Biochemist: The target is a dual specificity phosphatase catalytic domain from a viral metagenome: MSQVTENIWIGSYQDVCNDELLNERKITHVLCCGEELDLRAGYPYSKDRIGHKIPIEDNMADEKTLDRFMEGAAKLNEWISQGRRIIVHCMAGMSRSVSVVITYLIVYKGWSYQTAYTLVKLRRWQTNIHPEFVELLEEMNPSFTHP

The starting nanobody, numbered sequentially like the target, is: QVQLVESGGGLVQAGGSLRLSCAASGRLSNLLAMGWFRQAPGKEREIVGAIIHPPGMEYYADSVRGRVTISRDYAQNTVYLQMNSLKPEDTAVYYCAALGRFRLGGKHYYTSKFYWGQGTQVTVSS

Co-folded model of the target and the binder:
């Protein structure tokens, strides 16, 4: 799993199922970005961790995808404003979870897609965003103006 | 298509300074970033700092913030890492890296690839 900002880690499903790994990072919040992923027993829920699921389909964009990116970014913004330590994941941690984090950086931090992508790729070399998601991310605008 | 050649590594005493250089050649027009990574024995390779283009934004890892400066000479296609106040834990092989962008299918879609130098040893004695 990769720390991409002070408060945000990106990882795979295997990473979030490793309780020791999450404890070492003091992860308290889990954002699941995989439609196919089940939040059943053995998922990282304990009384000390909070989860939220954004059901994004793998390897395709549909009419809901942008809204899901925005929902995930809004959840990240809420948790980061509270100082939480968050893992954002999908199955492989390469496309869907990365897309949600990039959405957060664009919309709430005012970064361009290229800058956000480049920072995430530098911190997580496994980054490989599906082309249909890239198209959506490149069309996004920041929610506020800054330098 | 991008070749990177590091220089400037060596042995230095704790508290000292060292300047690393990385000369880049080949297809440079599509670079998203150039920067430095390091790998200590038994550790994973980690970013030290990078220049993201555009707009020339500098990024530094927290472990080196305030002690290193990255710069780029566009005329000579060279990236420098100035390291000050060096500590024994800075001992590692330092790799120059470039991140190239590639278009897929002539559309706006992009992928990227890392290019790596051979590495230069930095050793900080106590």
């Amino acid at each position: 799993m990769s720390q991409v900002t002070e408060n945000i880690w990106i990882g795979s499903y295997q990473d979030v199922c490793n309780d020791e790994l999450l404890n070492e990072r003091k992860i308290t919040h889990v954002l699941c970005c995989g439609e196919e992923l089940d939040l059943r027993a053995g998922y990282p829920y304990s009384k000390d961790r909070i989860g939220h699921k954004i059901p994004i389909e793998d390897n395709m964009a549909d009419e809901k995808t942008l809204d899901r990116f925005m929902e995930g970014a809004a959840k990240l913004n809420e948790w980061i404003s509270q100082g939480r330590r968050i893992i954002v994941h999908c199955m492989a941690g390469m496309s869907r979870s990365v897309s949600v984090v990039i959405t957060y950086l664009i919309v709430y931090k005012g970064w361009s897609y290229q800058t956000a992508y480049t920072l995430v790729k530098l911190r997580r070399w496994q980054t490989n965003i599906h082309p249909e998601f890239v198209e959506l991310l490149e069309e996004m605008n920041p929610s506020f103006t800054h330098p | 298509q991008v070749q990177l050649v590091e220089s400037g590594g060596g042995l230095v005493q704790a508290g000292g300074s060292l300047r690393l250089s990385c000369a880049a050649s080949g297809r440079l027009s599509n670079l998203l970033a150039m920067g430095w990574f390091r790998q200590a024995p038994g550790k994973e390779r980690e970013i030290v700092g990078a220049i993201i283009h555009p707009p020339g934004m500098e990024y530094y890892a927290d472990s080196v913030r305030g002690r290193v400066t990255i710069s780029r000479d566009y005329a000579q296609n060279t990236v420098y890492l100035q390291m000050n106040s060096l500590k024994p834990e800075d001992t590692a092989v330092y790799y120059c890296a470039a991140l190239g962008r590639f278009r897929l299918g002539g559309k706006h879609y992009y992928t990227s690839k890392f290019y790596w130098g051979q590495g230069t040893q930095v050793t900080v004695s106590s």

Structural biologist: Every structure and binding outcome here comes from prediction, not measurement.

Biochemist: The first mutant changes the nanobody's Y to R at position 109 and F to Y at position 114. Y109 rests on target P131, and F114 on target K121, L122 and W125. Good or bad for binding?

Structural biologist: Very bad, by prediction, with no reliable placement on the target. Both changes add polarity at largely nonpolar contacts, which may be costly, but their effects can't be separated.

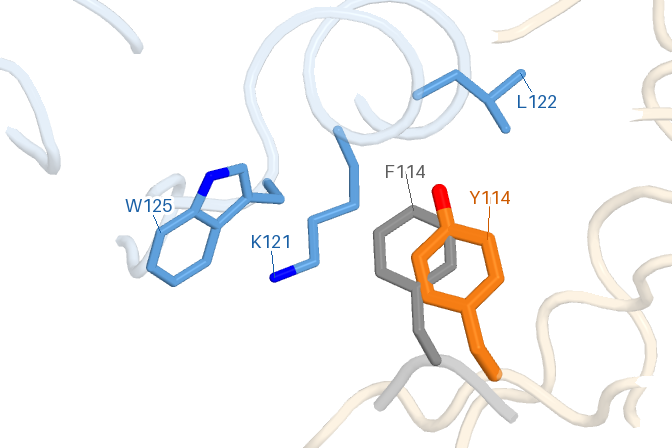
F to Y at position 114 beside target K121, L122 and W125, with the old side chain gray, the new orange and the target's residues blue. Here and below, any dashes link polar atoms that lie close in one sampled model; the text counts only contacts that most of the models share.

Biochemist: Next come I to T at position 52, L to I at 99, R to K at 101 and F to Y at 114. On the target, I52 touches T118 and L122, L99 touches K121, R101 hydrogen-bonds to Q114, and F114 covers the W125 patch. Does binding go down?

Structural biologist: Yes, predicted binding drops sharply, and the pose is uncertain. Both mutants so far share Y114, which makes its hydroxyl a suspect, though an unproven one.

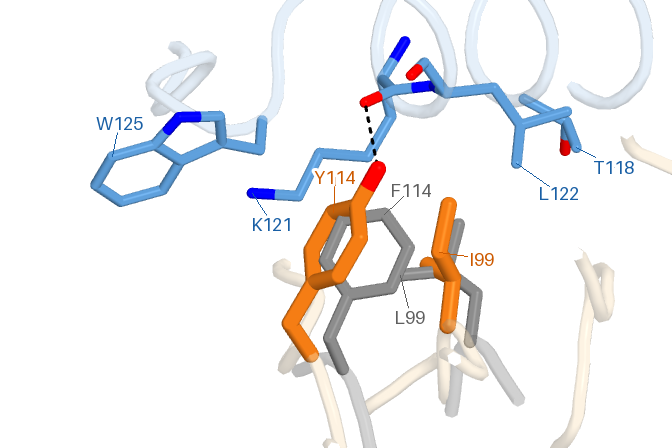
F to Y at position 114 and L to I at 99, with target T118, K121, L122 and W125.

Biochemist: Take P to G at position 54 with L to I at 99. P54 grazes target Q114 and T115, while L99 meets target K121. Is the association less stable?

Structural biologist: Yes, it is modelled as less stable, with no dependable pose. Glycine might loosen CDR2, or isoleucine's branching might fit poorly.

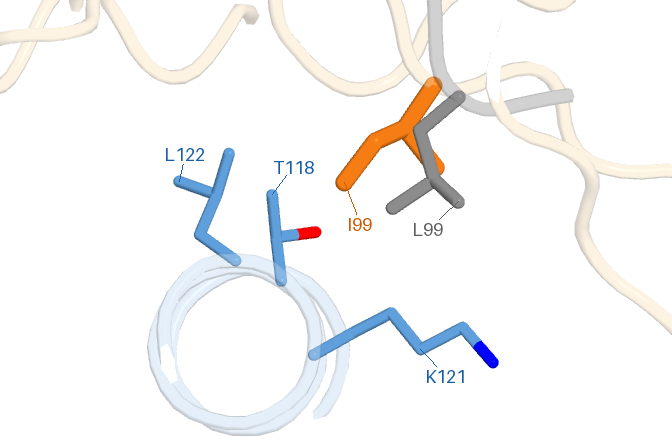
L to I at position 99, with target T118, K121 and L122.

Biochemist: What about Y to W at position 110 and S to G at 112? Y110 just reaches target E138, and S112 lies against target Y117 and hydrogen-bonds to it. Good or bad?

Structural biologist: Good, with a large predicted gain, so this becomes the baseline. W110 spreads over target Y113, Q114 and Y117 and hydrogen-bonds to E138, while G112 bonds to Y117 through its backbone. Removing serine's side chain may let the larger ring settle against the helix, though neither change appears alone.

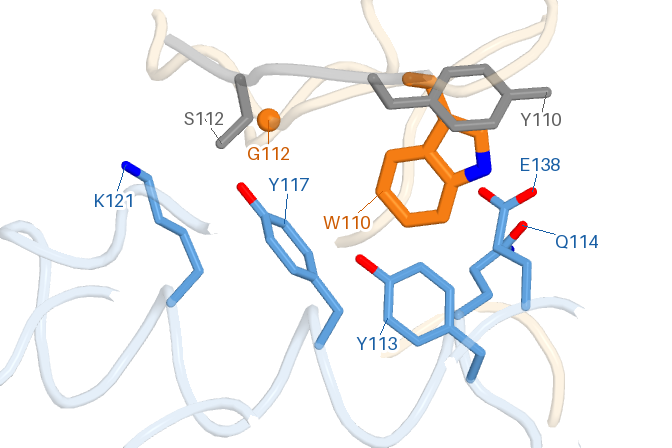
Y to W at position 110 and S to G at 112, with target Y113, Q114, Y117 and E138.

Biochemist: Nanobody L32 contacts target Q114, and A50 contacts target L122. If I introduce L to H at position 32 and A to I at 50, does binding fall?

Structural biologist: Yes, computed binding falls steeply, and no clear docking emerges. Isoleucine could crowd L122, or histidine could be a poor substitute for leucine's nonpolar surface.

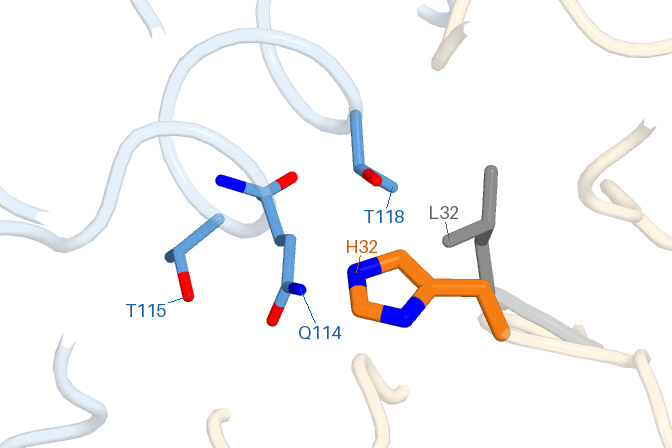
L to H at position 32, with target Q114, T115 and T118.

Biochemist: Now M to Y at position 57, Y to Q at 59, W to Y at 110 and F to E at 114. On the target, M57 touches W111, Y59 touches L119 and R123, W110 covers the Y117 patch, and F114 the W125 patch. Does the complex lose stability?

Structural biologist: Yes, a great deal in the prediction, leaving its geometry unresolved. Losing aromatic surface and putting a charge beside target L122 are plausible causes.

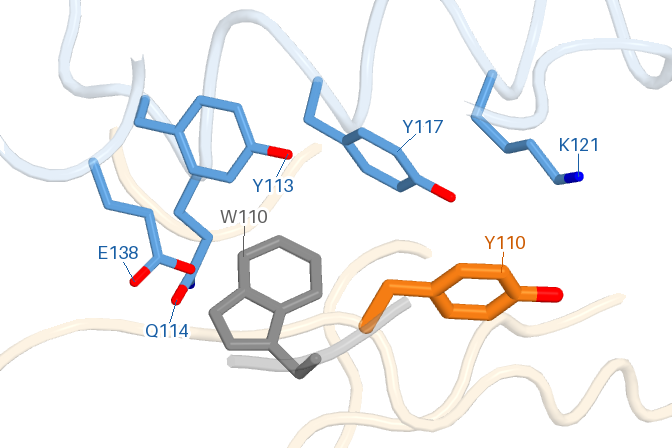
W to Y at position 110, laid onto the baseline's pose, with target Y113, Q114, Y117 and E138.

Biochemist: Good or bad: P to V at position 54 and Y to S at 109? P54's backbone now hydrogen-bonds to target T115, and Y109 leans on target P131 and V134.

Structural biologist: Neither, as predicted binding is about the same, and the baseline stays. V54 keeps the backbone bond, while S109 only skims the target, suggesting that the tyrosine ring is dispensable.

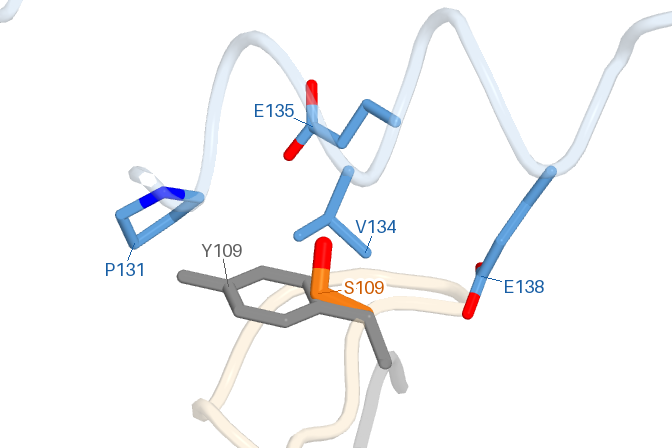
Y to S at position 109, with target P131, V134, E135 and E138.

Biochemist: Suppose I introduce A to Y at position 33, P to Q at 54, Y to E at 59 and G to W at 112. The old residues meet target L122, T115, L119 with R123, and Y117, respectively. Does binding go down?

Structural biologist: Yes, it is expected to drop heavily, and there is no trustworthy pose. Large rings may not fit where alanine and glycine sit close against the target.

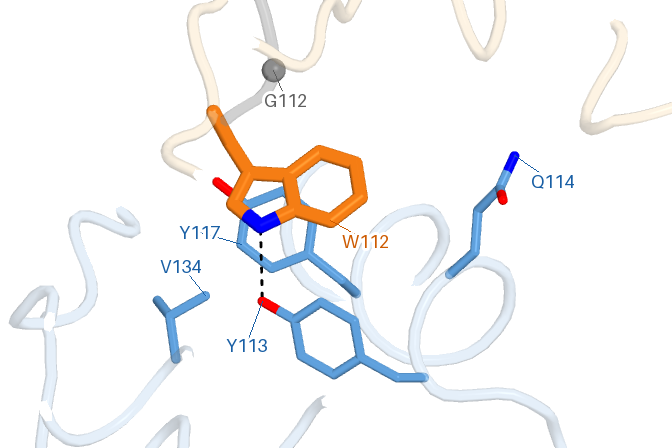
G to W at position 112, with target Y113, Q114, Y117 and V134.

Biochemist: Consider K to G at position 107 and Y to S at 109. K107 has no lasting target contact, and Y109 lies on target P131 and V134. Is the association less stable?

Structural biologist: No, modelled stability is about the same, so neither change is kept. S109 touches target V134 and hydrogen-bonds to E138, perhaps offsetting the lost ring.

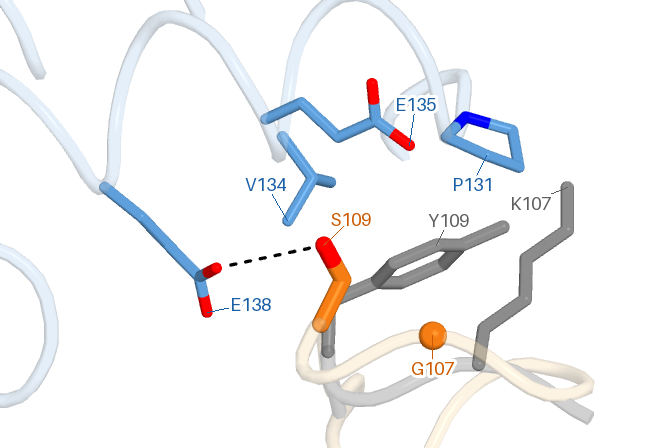
Y to S at position 109 and K to G at 107, with target P131, V134, E135 and E138.

Biochemist: Then W to Y at position 110 and T to V at 111. W110 engages target Y113, Q114, Y117 and E138, while T111 brushes target Y117. Good or bad?

Structural biologist: Bad, by a wide predicted margin. Y110 still meets Y113 and Y117 but loses Q114 and the E138 bond, and nanobody P54 loses its bond to target T115. V111 still only brushes Y117, so the smaller ring is the likelier cause.

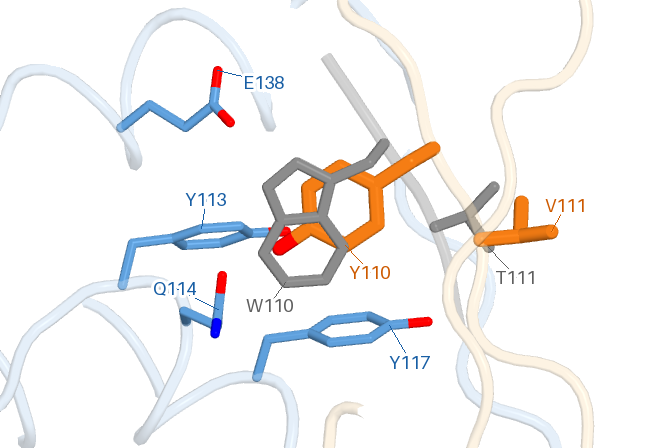
W to Y at position 110 and T to V at 111, with target Y113, Q114, Y117 and E138.

Biochemist: L32 touches target Q114, and G112's backbone bonds to target Y117. With L to I at position 32 and G to A at 112, does binding drop?

Structural biologist: Yes, predicted binding drops. A112 keeps the bond and presses on Y117, but I32 hardly reaches the target, and CDR2 loses contacts with target W111, T115 and L119. Either the added methyl or the altered branching may shift the nanobody.

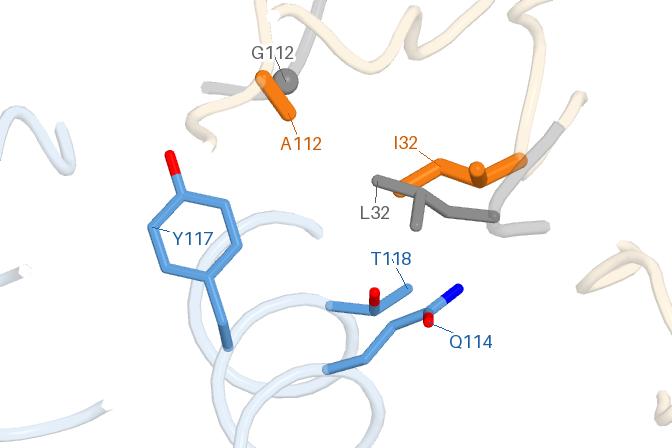
G to A at position 112 and L to I at 32, with target Q114, Y117 and T118.

Biochemist: Now combine I to V at position 52, P to V at 54, K to G at 107 and Y to S at 109. On the target, I52 touches T118, L119 and L122, P54 bonds to T115, and Y109 touches P131 and V134; K107 has no regular partner. Is the complex less stable?

Structural biologist: No, it is computed to be more stable and becomes the baseline. V52 keeps only T118, V54 grazes Q114 and T115, and S109 bonds to target E138, which W110 now binds through its backbone instead. Nanobody F37 gains target W125, and L104 gains target V134. Only V52 is untried in earlier mutants, so it may allow the resettling, but the combination could matter too.

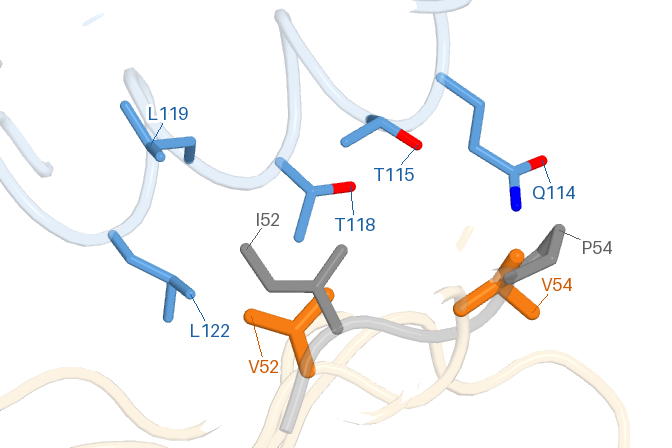
I to V at position 52 and P to V at 54, with target Q114, T115, T118, L119 and L122.

Biochemist: Good or bad: M to I at position 34 and R to K at 101? M34 makes no persistent target contact, and R101 hydrogen-bonds to target Q114.

Structural biologist: Good, in the prediction, and both join the baseline. K101 keeps that bond and I34 stays off the interface, so the contacts don't explain the gain.

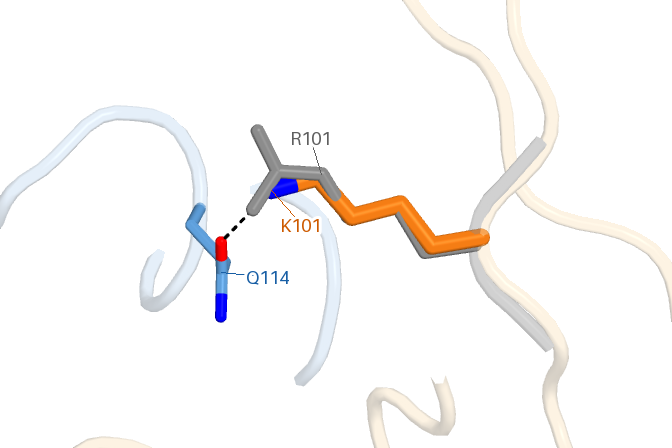
R to K at position 101, with target Q114.

Biochemist: If I introduce G to L at position 100 and H to D at 108, where neither old residue consistently touches the target, does binding go down?

Structural biologist: No, modelled binding holds steady, and the baseline is unchanged. Neither new residue engages the target, probably explaining the tolerance, although nanobody V52 slips off target T118.

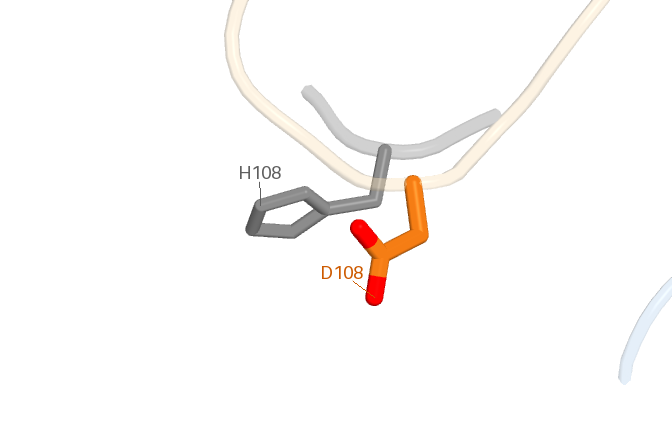
H to D at position 108, with no target residue near enough to draw.

Biochemist: L104 sits on target P131 and V134, and S109 bonds to target E138. Do L to K at position 104 and S to T at 109 destabilize the association?

Structural biologist: Yes, it is predicted to be less stable. K104 leaves the surface, T109 touches V134 without bonding to E138, and W110 loses its backbone bond to E138. Lysine probably suits that nonpolar patch poorly, and threonine may displace the loop.

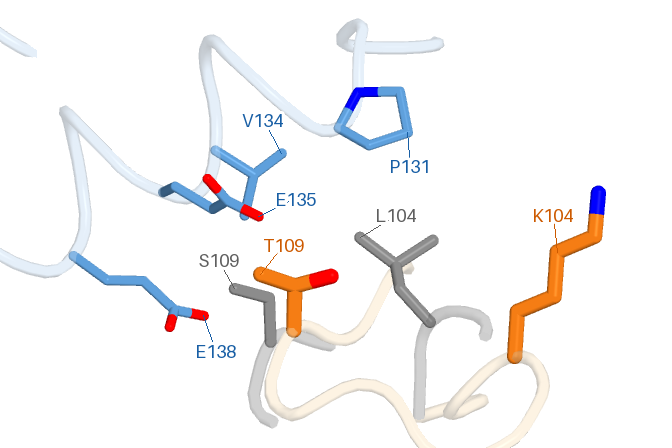
S to T at position 109 and L to K at 104, with target P131, V134, E135 and E138.

Biochemist: Take V to I at position 52, L to S at 99, K to N at 101 and F to W at 114. On the target, V52 touches T118, L99 touches T118 and K121, K101 bonds to Q114, and F114 meets K121, L122 and W125. Good or bad?

Structural biologist: Very bad, as computed, with no settled binding mode. Serine may give up packing, asparagine may fall short of Q114, and tryptophan may be too bulky.

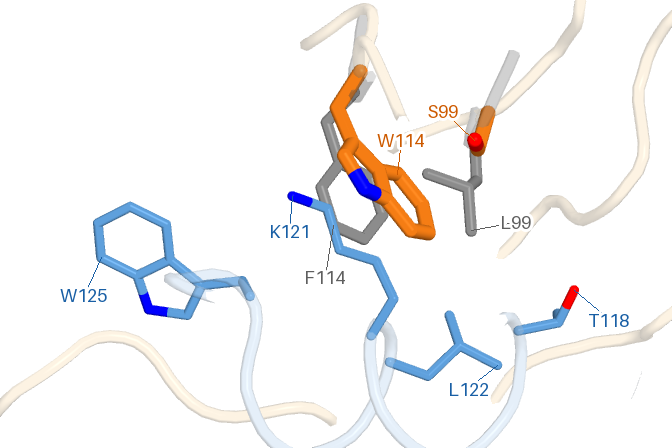
F to W at position 114 and L to S at 99, laid onto the baseline's pose, with target T118, K121, L122 and W125.

Biochemist: With L to T at position 32 and G to H at 112, does binding fall? L32 now lies against target Q114 and Y117, and G112's backbone bonds to that same tyrosine.

Structural biologist: Yes, expected binding falls a long way, and the placement is unreliable. Crowding at position 112 would fit the alanine and tryptophan mutants too, though each carries other changes.

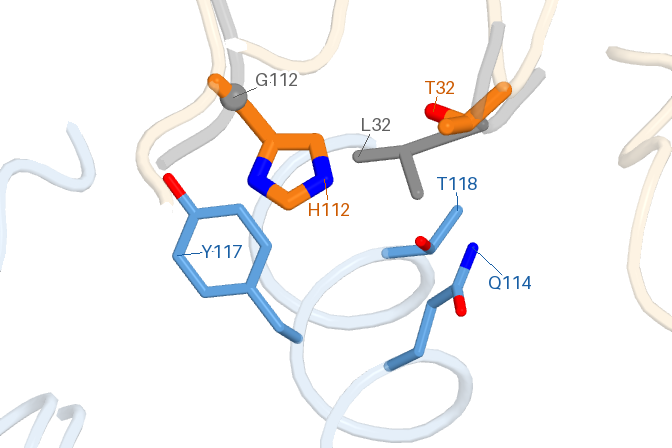
G to H at position 112 and L to T at 32, with target Q114, Y117 and T118.

Biochemist: Consider L to S at position 32, P to Y at 55, S to K at 109 and W to R at 110. On the target, L32 and W110 share Q114 and Y117, W110 also covers Y113, P55 touches T115, and S109 and W110 bond to E138. Is the association less stable?

Structural biologist: Yes, far less in the prediction, with no convincing pose. Positive charges near E138 apparently cannot make up for the disturbed packing.

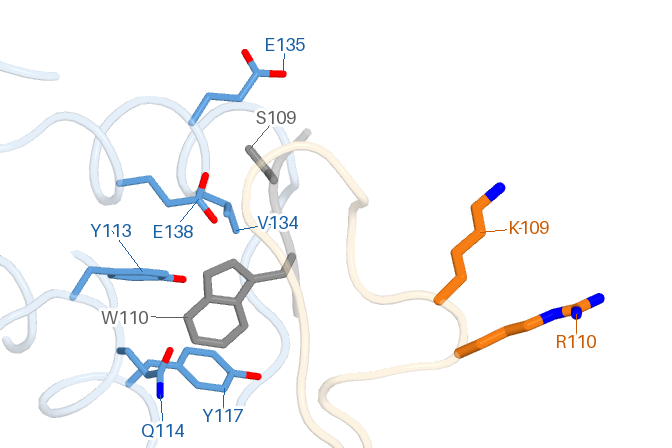
W to R at position 110 and S to K at 109, laid onto the baseline's pose, with target Y113, Q114, Y117 and E138.

Biochemist: Which design comes out best?

Structural biologist: The baseline carrying I34, V52, V54, K101, G107, S109, W110 and G112. It has a confidently modelled interface and is predicted to bind far better than the start: QVQLVESGGGLVQAGGSLRLSCAASGRLSNLLAIGWFRQAPGKEREIVGAIVHVPGMEYYADSVRGRVTISRDYAQNTVYLQMNSLKPEDTAVYYCAALGKFRLGGGHSWTGKFYWGQGTQVTVSS

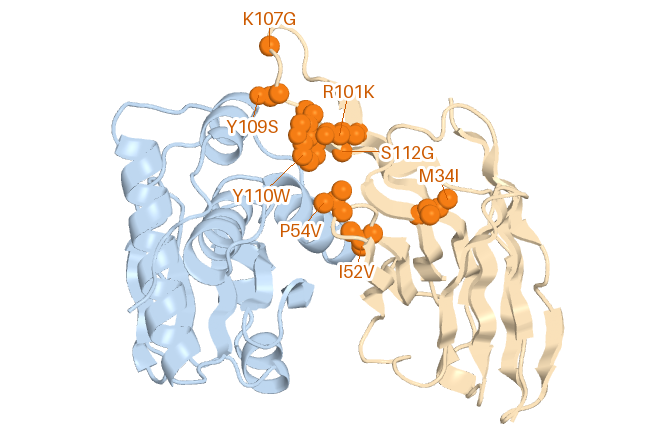
The whole final complex, target pale blue and nanobody pale orange, with side chains that differ from the start as orange spheres.

Biochemist: So what does this target want from a binder?

Structural biologist: The predictions favor close packing along its helices, edged with hydrogen bonds. In CDR3, that means tryptophan at 110 over target Y113, Q114 and Y117, paired with glycine at 112. They also favor serine at 109 for target E138, leucine at 104 for P131 and V134, and a long hydrogen-bond donor at 101 for Q114.

Around target T118, K121, L122 and W125, they favor nonpolar side chains: the nanobody's F114, L99 and V52, small A33 and A50, and framework F37 and I47. Nanobody Y59 adds a bond to target R123. Mutants with bulk at 112, a smaller ring at 110, charge on the nonpolar patches, or replacements for L32 or F114 are all disfavored, although each of those changes comes bundled with others.